# Side-chain substitutions in a minibinder against an actinomycete ferredoxin

The starting design was a 65-residue minibinder that laid two helices across a helical face of its target, a ferredoxin from Actinomycetes. All structures and outcomes described here reflect computational predictions of the interface, not laboratory measurements.

Target sequence: MAPQGMTKAVMDRAITDALECLRICEETLSYCLHQGGRHVEAEHIKLMVDCAAICRTAAAFMARGSRFNAEISRICAQICQACAVDCAQFSGDEQMMRCAEQCRRCADSCTQMAAVAV

Starting binder sequence: DIYEEYEEASKEAAEEFIKIARKLRSGESLSAKEAELFETIFDLFAATPSNIEEKLEAFKKVLNQ

Predicted complex (target, then binder):
């Protein structure tokens, strides 16, 4: 039940969450490369790379007020949610759990951004 | 500690990015400094352990122009 002024706040939050998601995905990618083993399985690495790339792109689109913000936010939410699920499978790994939580937060923010479509 | 400095810089970078984003959405032109900050902030957020000092220094330099 958002007032008309909340669209700006939703966008600013989504930008902030996407920037943080970019940061933690890049940090976690570096961490995974040092761990080896399961952490460097191709599908896992590709998803992490996709998540970082989409977060960077979504932040830029939202910053410009792109007419494609609803679409990019939907895709960002989908990729971030998939990344969160993937990272959460690394039970007992604190870095992976931190990444999963931020990806979940970003997915939620981008879902709300897509819903308000400005 | 470089990681504490990075955490503080990241908060400042996010605030600066939001200001630039608001300006872009209002249809205003970015200054040369703001355009450089826009790209430099992404580089800061994508910093790795091997380049974090370089990226932090670059951000501070552009910010203080």
């Amino acid at each position: 039940m958002a007032p008309q002024g909340m669209t700006k706040a939703v966008m600013d939050r989504a930008i902030t969450d996407a920037l943080e998601c970019l940061r933690i995905c890049e940090e976690t990618l570096s961490y995974c490369l040092h761990q080896g083993g399961r952490h460097v399985e191709a599908e896992h690495i590709k998803l992490m790379v996709d998540c970082a790339a989409i977060c960077r792109t979504a932040a830029a689109f939202m910053a410009r007020g792109s007419r494609f913000n609803a679409e990019i936010s939907r895709i960002c939410a989908q990729i971030c949610q998939a990344c969160a699920v993937d990272c959460a499978q690394f039970s007992g790994d604190e870095q992976m759990m931190r990444c999963a939580e931020q990806c979940r937060r970003c997915a939620d923010s981008c879902t709300q951004m897509a819903a308000v479509a400005v | 500690d470089i990681y504490e400095e990075y955490e503080e810089a990241s908060k400042e970078a996010a605030e600066e990015f939001i200001k630039i984003a608001r300006k872009l959405r209002s249809g205003e032109s970015l200054s040369a400094k703001e355009a450089e900050l826009f790209e430099t902030i992404f580089d800061l957020f994508a910093a790795t352990p091997s380049n974090i000092e370089e990226k932090l220094e670059a951000f501070k330099k552009v910010l203080n122009q």

The binder's Phe17, Phe38, Phe42 and Phe45 covered a largely nonpolar patch that included target Ile15, Leu19, Leu22, Ala59, Ala60 and Ala63. At one end, binder Arg22 and Arg25 formed salt bridges with target Asp12. Toward the other, binder Tyr6, Ala46 and Pro49 met target Arg23, Glu26 and Ser30, respectively. Each trial was built on and compared with the current lead, initially this design.

## The Asp12 end and the second helix

In a first assessment, R25T seemed neutral for predicted binding. In the binder's first helix, Arg25 had touched target Met11 and Gly65 besides pairing with Asp12. Threonine kept only the Met11 contact, suggesting that this salt bridge was dispensable.

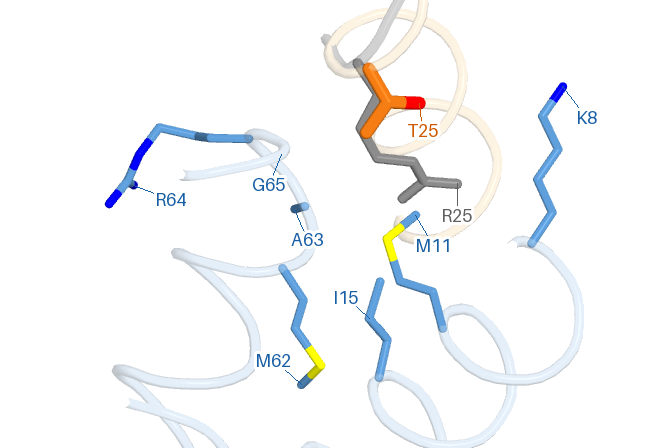
R25T near target Met11, Ile15 and Gly65, with the old side chain in gray, the new one in orange and target residues in blue. The close-ups each come from a single predicted structure, whose polar contacts are dashed; the discussion ignores those that don't recur across predictions.

The I18A and F42R variant was predicted to bind the target worse. Binder Ile18 had rested against target Asp12 and Ile15, and Phe42 against target Leu19, Arg56, Ala59 and Ala60. The variant could not be placed reliably. Either lost packing at position 18 or a new positive charge beside target Arg56 could have been responsible.

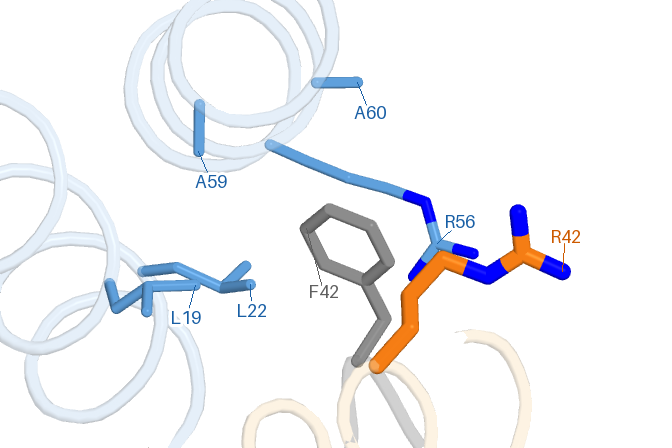
F42R, superimposed on the earlier design's pose, near target Leu19, Arg56, Ala59 and Ala60.

Taken together, E7N and A46Y appeared to disfavor modelled binding. Binder Glu7 had made no consistent target contact, whereas Ala46 lay against target Glu26. Tyrosine may have crowded that site, but the binding geometry was uncertain and neither substitution was examined alone.

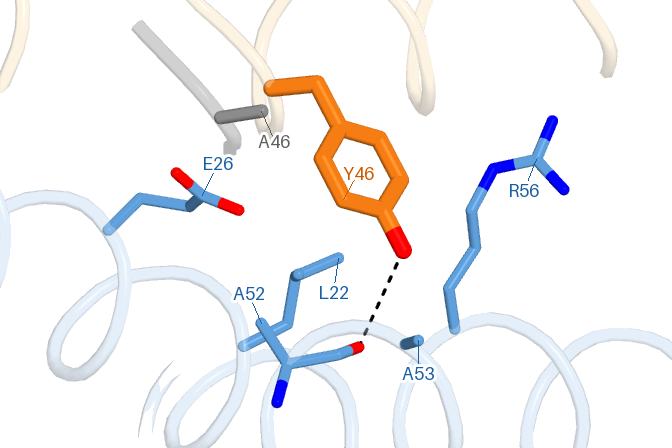
A46Y near target Leu22, Glu26 and Arg56.

Put simply, R25V loosened the predicted association and left no dependable binding geometry. Valine, like threonine, cannot form a salt bridge with target Asp12, so that loss alone did not explain the result. The two are similar in shape, which suggested that this peripheral position preferred some polarity.

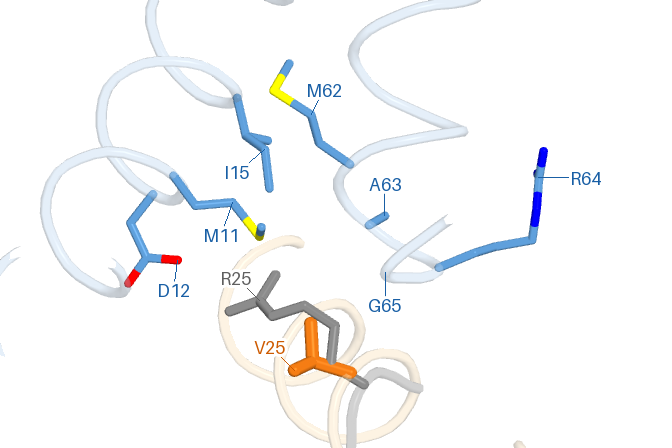
R25V, overlaid on the earlier design's pose, near target Met11, Asp12 and Gly65.

In a word, predicted binding with I18L was better, and this variant became the current lead. Leucine touched target Asp12 and Ile15, just as isoleucine had. The contacts therefore did not explain the gain, although leucine's greater helix propensity or different branching may have contributed.

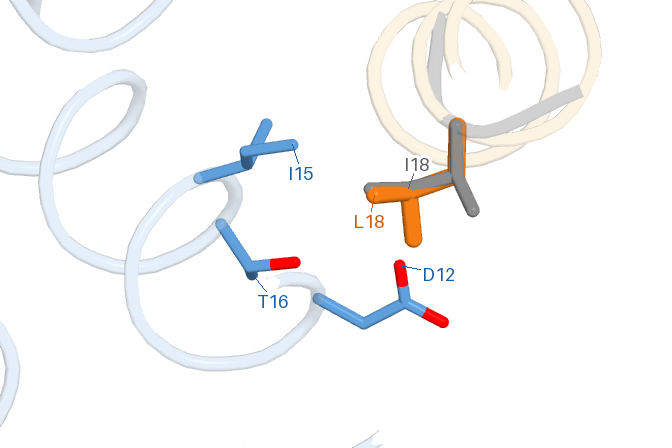
I18L beside target Asp12, Ile15 and Thr16.

## The central patch around Leu19

A21I with F45D made predicted binding much weaker, and the complex lacked a well-defined arrangement. Binder Ala21 had sat against target Ala63, while Phe45 covered target Leu19, Leu22 and Arg23. Burying a carboxylate against leucines is generally costly, and isoleucine may also have been too large for position 21.

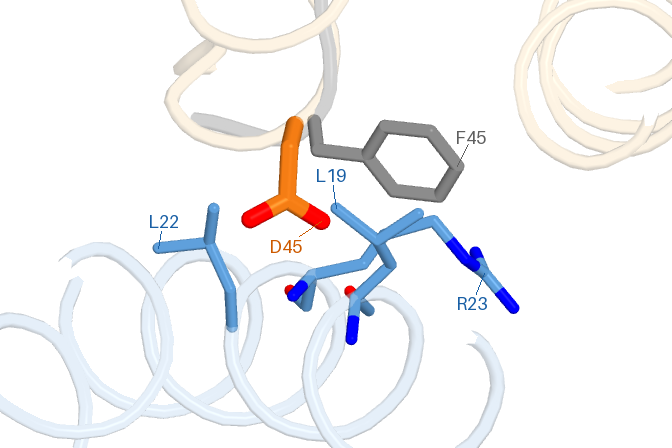
F45D, placed on the earlier design's pose, with target Leu19, Leu22 and Arg23.

On assessment, A21L with F45W seemed to hurt predicted binding severely. Both binder positions remained nonpolar, yet again no reliable placement emerged. Excess bulk against target Ala63, or against Leu19 and Leu22, was a plausible cause. Because both trials also enlarged Ala21, neither isolated the role of Phe45.

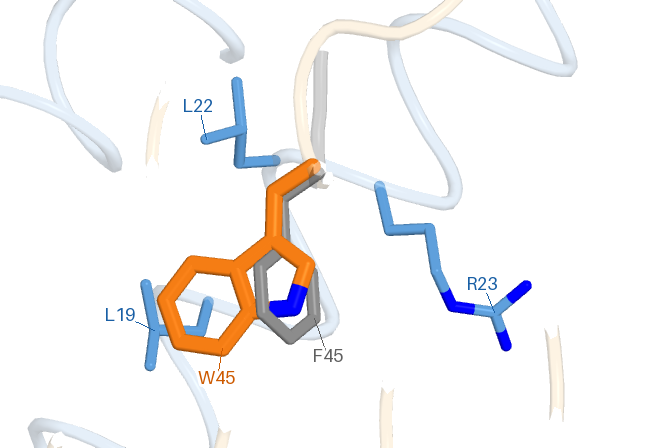
F45W, superimposed on the earlier design's pose, with target Leu19, Leu22 and Arg23.

The F42L variant was predicted to bind the target far better and became the current lead, retaining I18L. Phenylalanine in the second helix had reached target Leu19, Arg56, Ala59 and Ala60, whereas leucine touched only Arg56. Binder Phe45 gained a backbone-to-backbone hydrogen bond with target Arg23, and binder Ala46 shifted from target Glu26 to Leu22. Binder Leu24 and Arg25 lost contact with target Ala63 and Gly65, respectively. These scattered changes suggested that the smaller side chain let the binder settle differently on the patch.

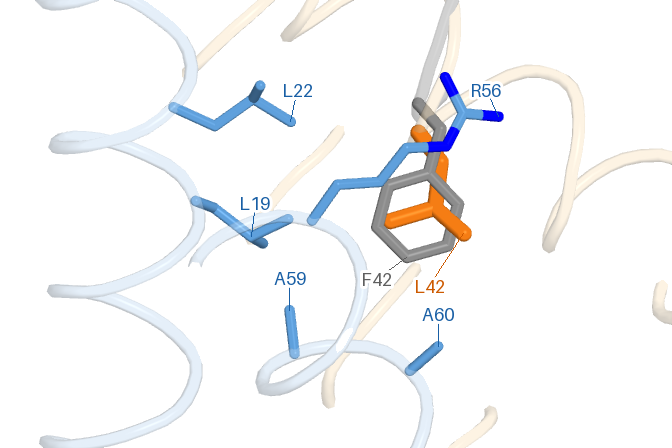
F42L among target Leu19, Leu22, Arg56, Ala59 and Ala60.

## The edge formed by Glu26, Ser30 and Arg56

Taken as a pair, L42M and P49T appeared to disfavor computed binding strongly. Methionine still lay against target Arg56, but that arginine's salt bridge with binder Glu39 was lost. In the binder's loop, threonine only grazed target Ser30, where proline had packed. Both replacements are more flexible and may have unsettled this edge, though their effects could not be separated.

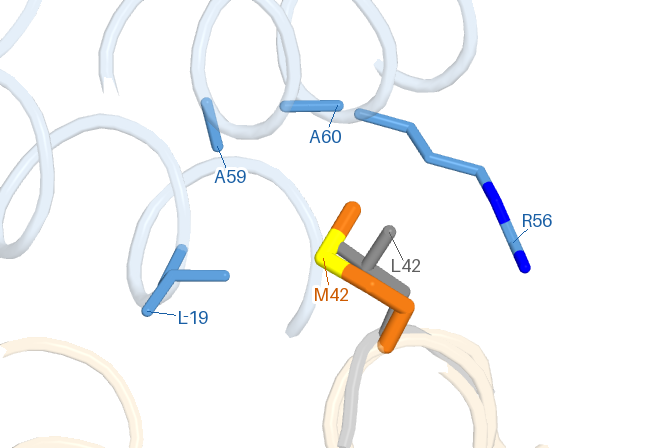
L42M with target Leu19, Arg56, Ala59 and Ala60.

Put simply, A47I made the modelled binder hold the target far less tightly. Ala47, in the binder's loop, had scarcely reached target Glu26, and the variant had no trustworthy placement. So marginal a contact did not explain the loss; a bulky, β-branched residue may have disturbed the loop itself.

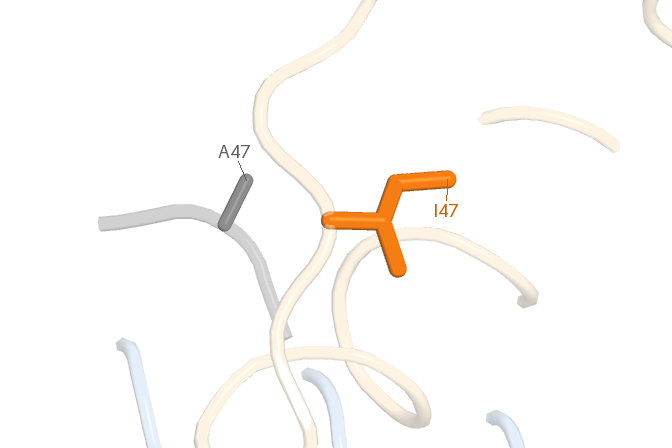
A47I, overlaid on the earlier design's pose, with no target residue near enough to be drawn.

The predicted effect of Y6E with A46Q was, in a word, neutral. Binder position 6 lost its steady contact with target Arg23. Gln46 kept alanine's contact with target Leu22, added packing against Glu26 and hydrogen-bonded to Glu26 and Arg56. The gains and the loss may have cancelled, and the pair was not carried forward.

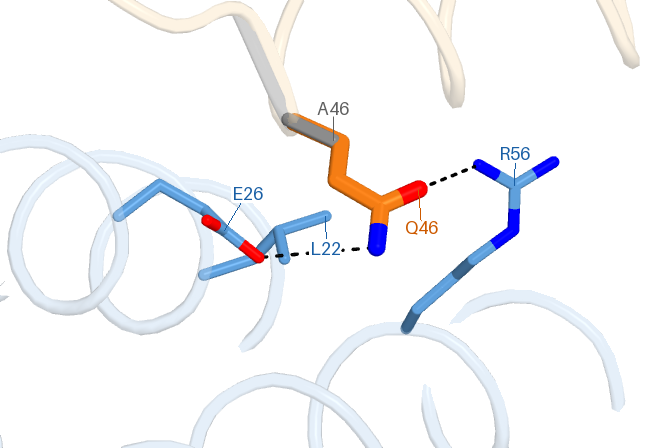
A46Q beside target Leu22, Glu26 and Arg56.

D43N made predicted binding essentially no different. The salt bridge from Asp43, in the binder's second helix, to target Arg56 became a hydrogen bond. A neutral polar partner thus appeared sufficient, and the current lead kept aspartate.

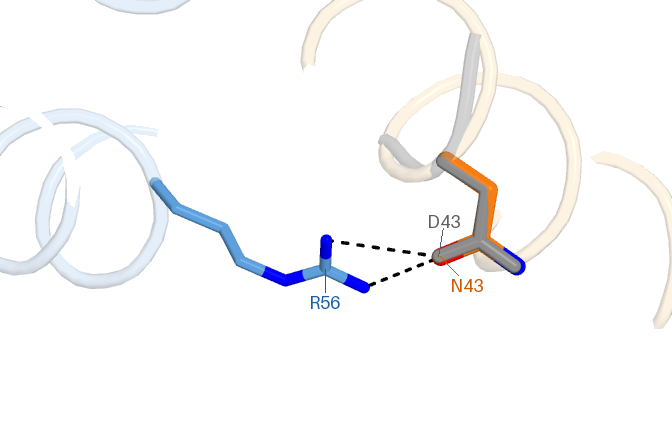
D43N beside target Arg56.

## The first helix across Ala63 and Arg23

On assessment, E15K with L24F seemed to help predicted binding, and both entered the current lead. Binder position 15 made no consistent target contact before or after. Phe24 retained leucine's contact with target Arg64 and also reached Ala63, while the backbone hydrogen bond between binder Phe45 and target Arg23 disappeared. The broader aromatic surface offered a plausible explanation, but an effect of the charge reversal could not be excluded.

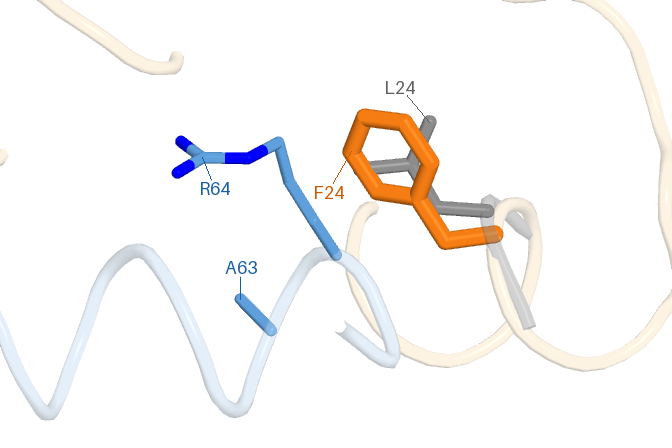
L24F beside target Ala63 and Arg64.

The F17V variant was predicted to bind the target far worse. Binder Phe17 had spanned target Ile15, Leu19, Ala59 and Ala63, of which valine reached only Leu19. Binder Phe24 also lost target Ala63, and a new contact between binder Leu18 and target Thr16 did not compensate. Valine probably left the nonpolar center underfilled.

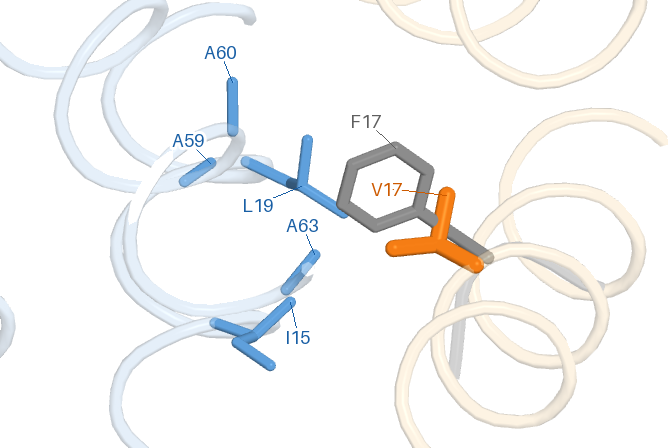
F17V among target Ile15, Leu19, Ala59 and Ala63.

Taken on its own, S10R appeared neutral for predicted binding and left the current lead unchanged. Serine had only brushed target Arg23. Arginine lay against it and formed a salt bridge with target Glu20, while binder Phe45 lost its Arg23 contact. That loss and the proximity of two positive charges may have offset the new ion pair.

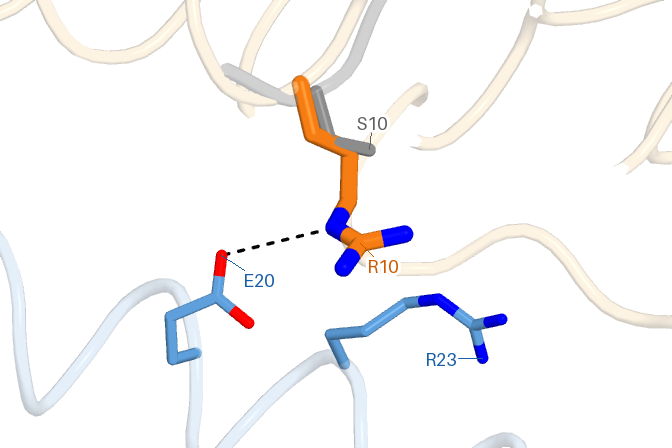
S10R near target Glu20 and Arg23.

Put simply, S10R combined with F24Y tightened the predicted association, and this variant became the current lead. Binder Arg10 behaved as in the preceding trial, and Phe45 again lost target Arg23. Binder Tyr24 touched target Ala63 and Arg64, as phenylalanine had. Comparison with S10R alone pointed to the tyrosine, at least in the presence of Arg10. Its hydroxyl may have suited this polar rim, but the contacts did not reveal a cause.

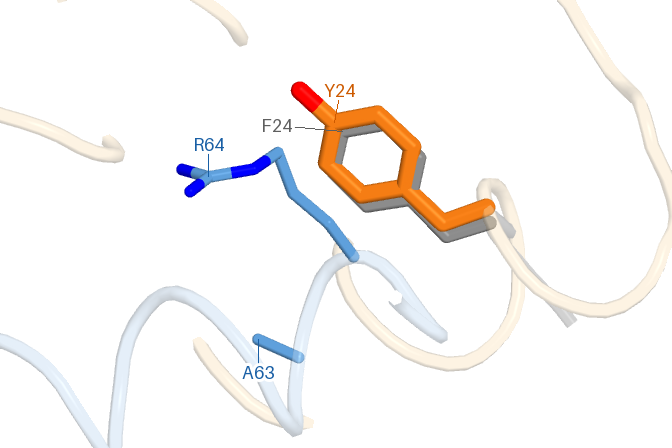
F24Y beside target Ala63 and Arg64.

## The interface as a whole

The best design overall carried S10R, E15K, I18L, L24Y and F42L. Its interface was modelled with confidence, and its predicted binding was far better than that of the starting design.

Final binder sequence: DIYEEYEEARKEAAKEFLKIARKYRSGESLSAKEAELFETILDLFAATPSNIEEKLEAFKKVLNQ

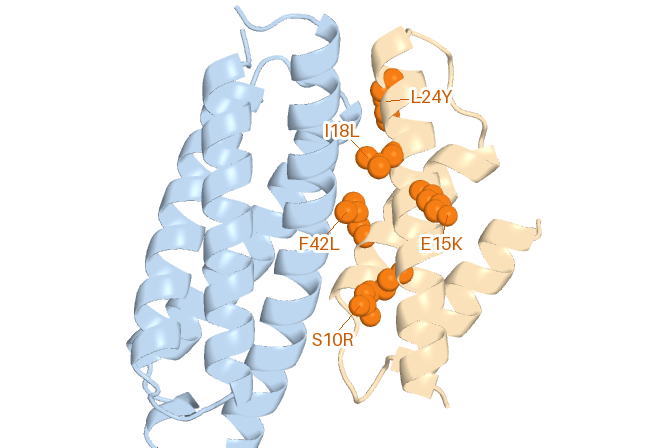
The final complex, with the target in pale blue, the binder in pale orange and side chains that differ from the start as orange spheres.

The predictions favored a nonpolar center of carefully matched size. Binder Phe17 spanned the surface from target Ile15 to Ala63, while leucine was preferred over isoleucine at position 18 and over phenylalanine at position 42. Ala21, Phe38 and Phe45 completed this face of the binder, although none was varied alone. At the rim, the predictions favored an aromatic residue at binder position 24, with tyrosine faring best alongside Lys15 and Arg10. They accepted either charged or neutral polar side chains at binder positions 10, 25 and 43.

The predictions disfavored valine at binder positions 17 and 25 and isoleucine at loop position 47. With the caveat that they came from paired substitutions, they also argued against enlarging Ala21 while replacing Phe45, trimming position 18 to alanine, placing arginine or methionine at 42 or tyrosine at 46, and giving up Pro49.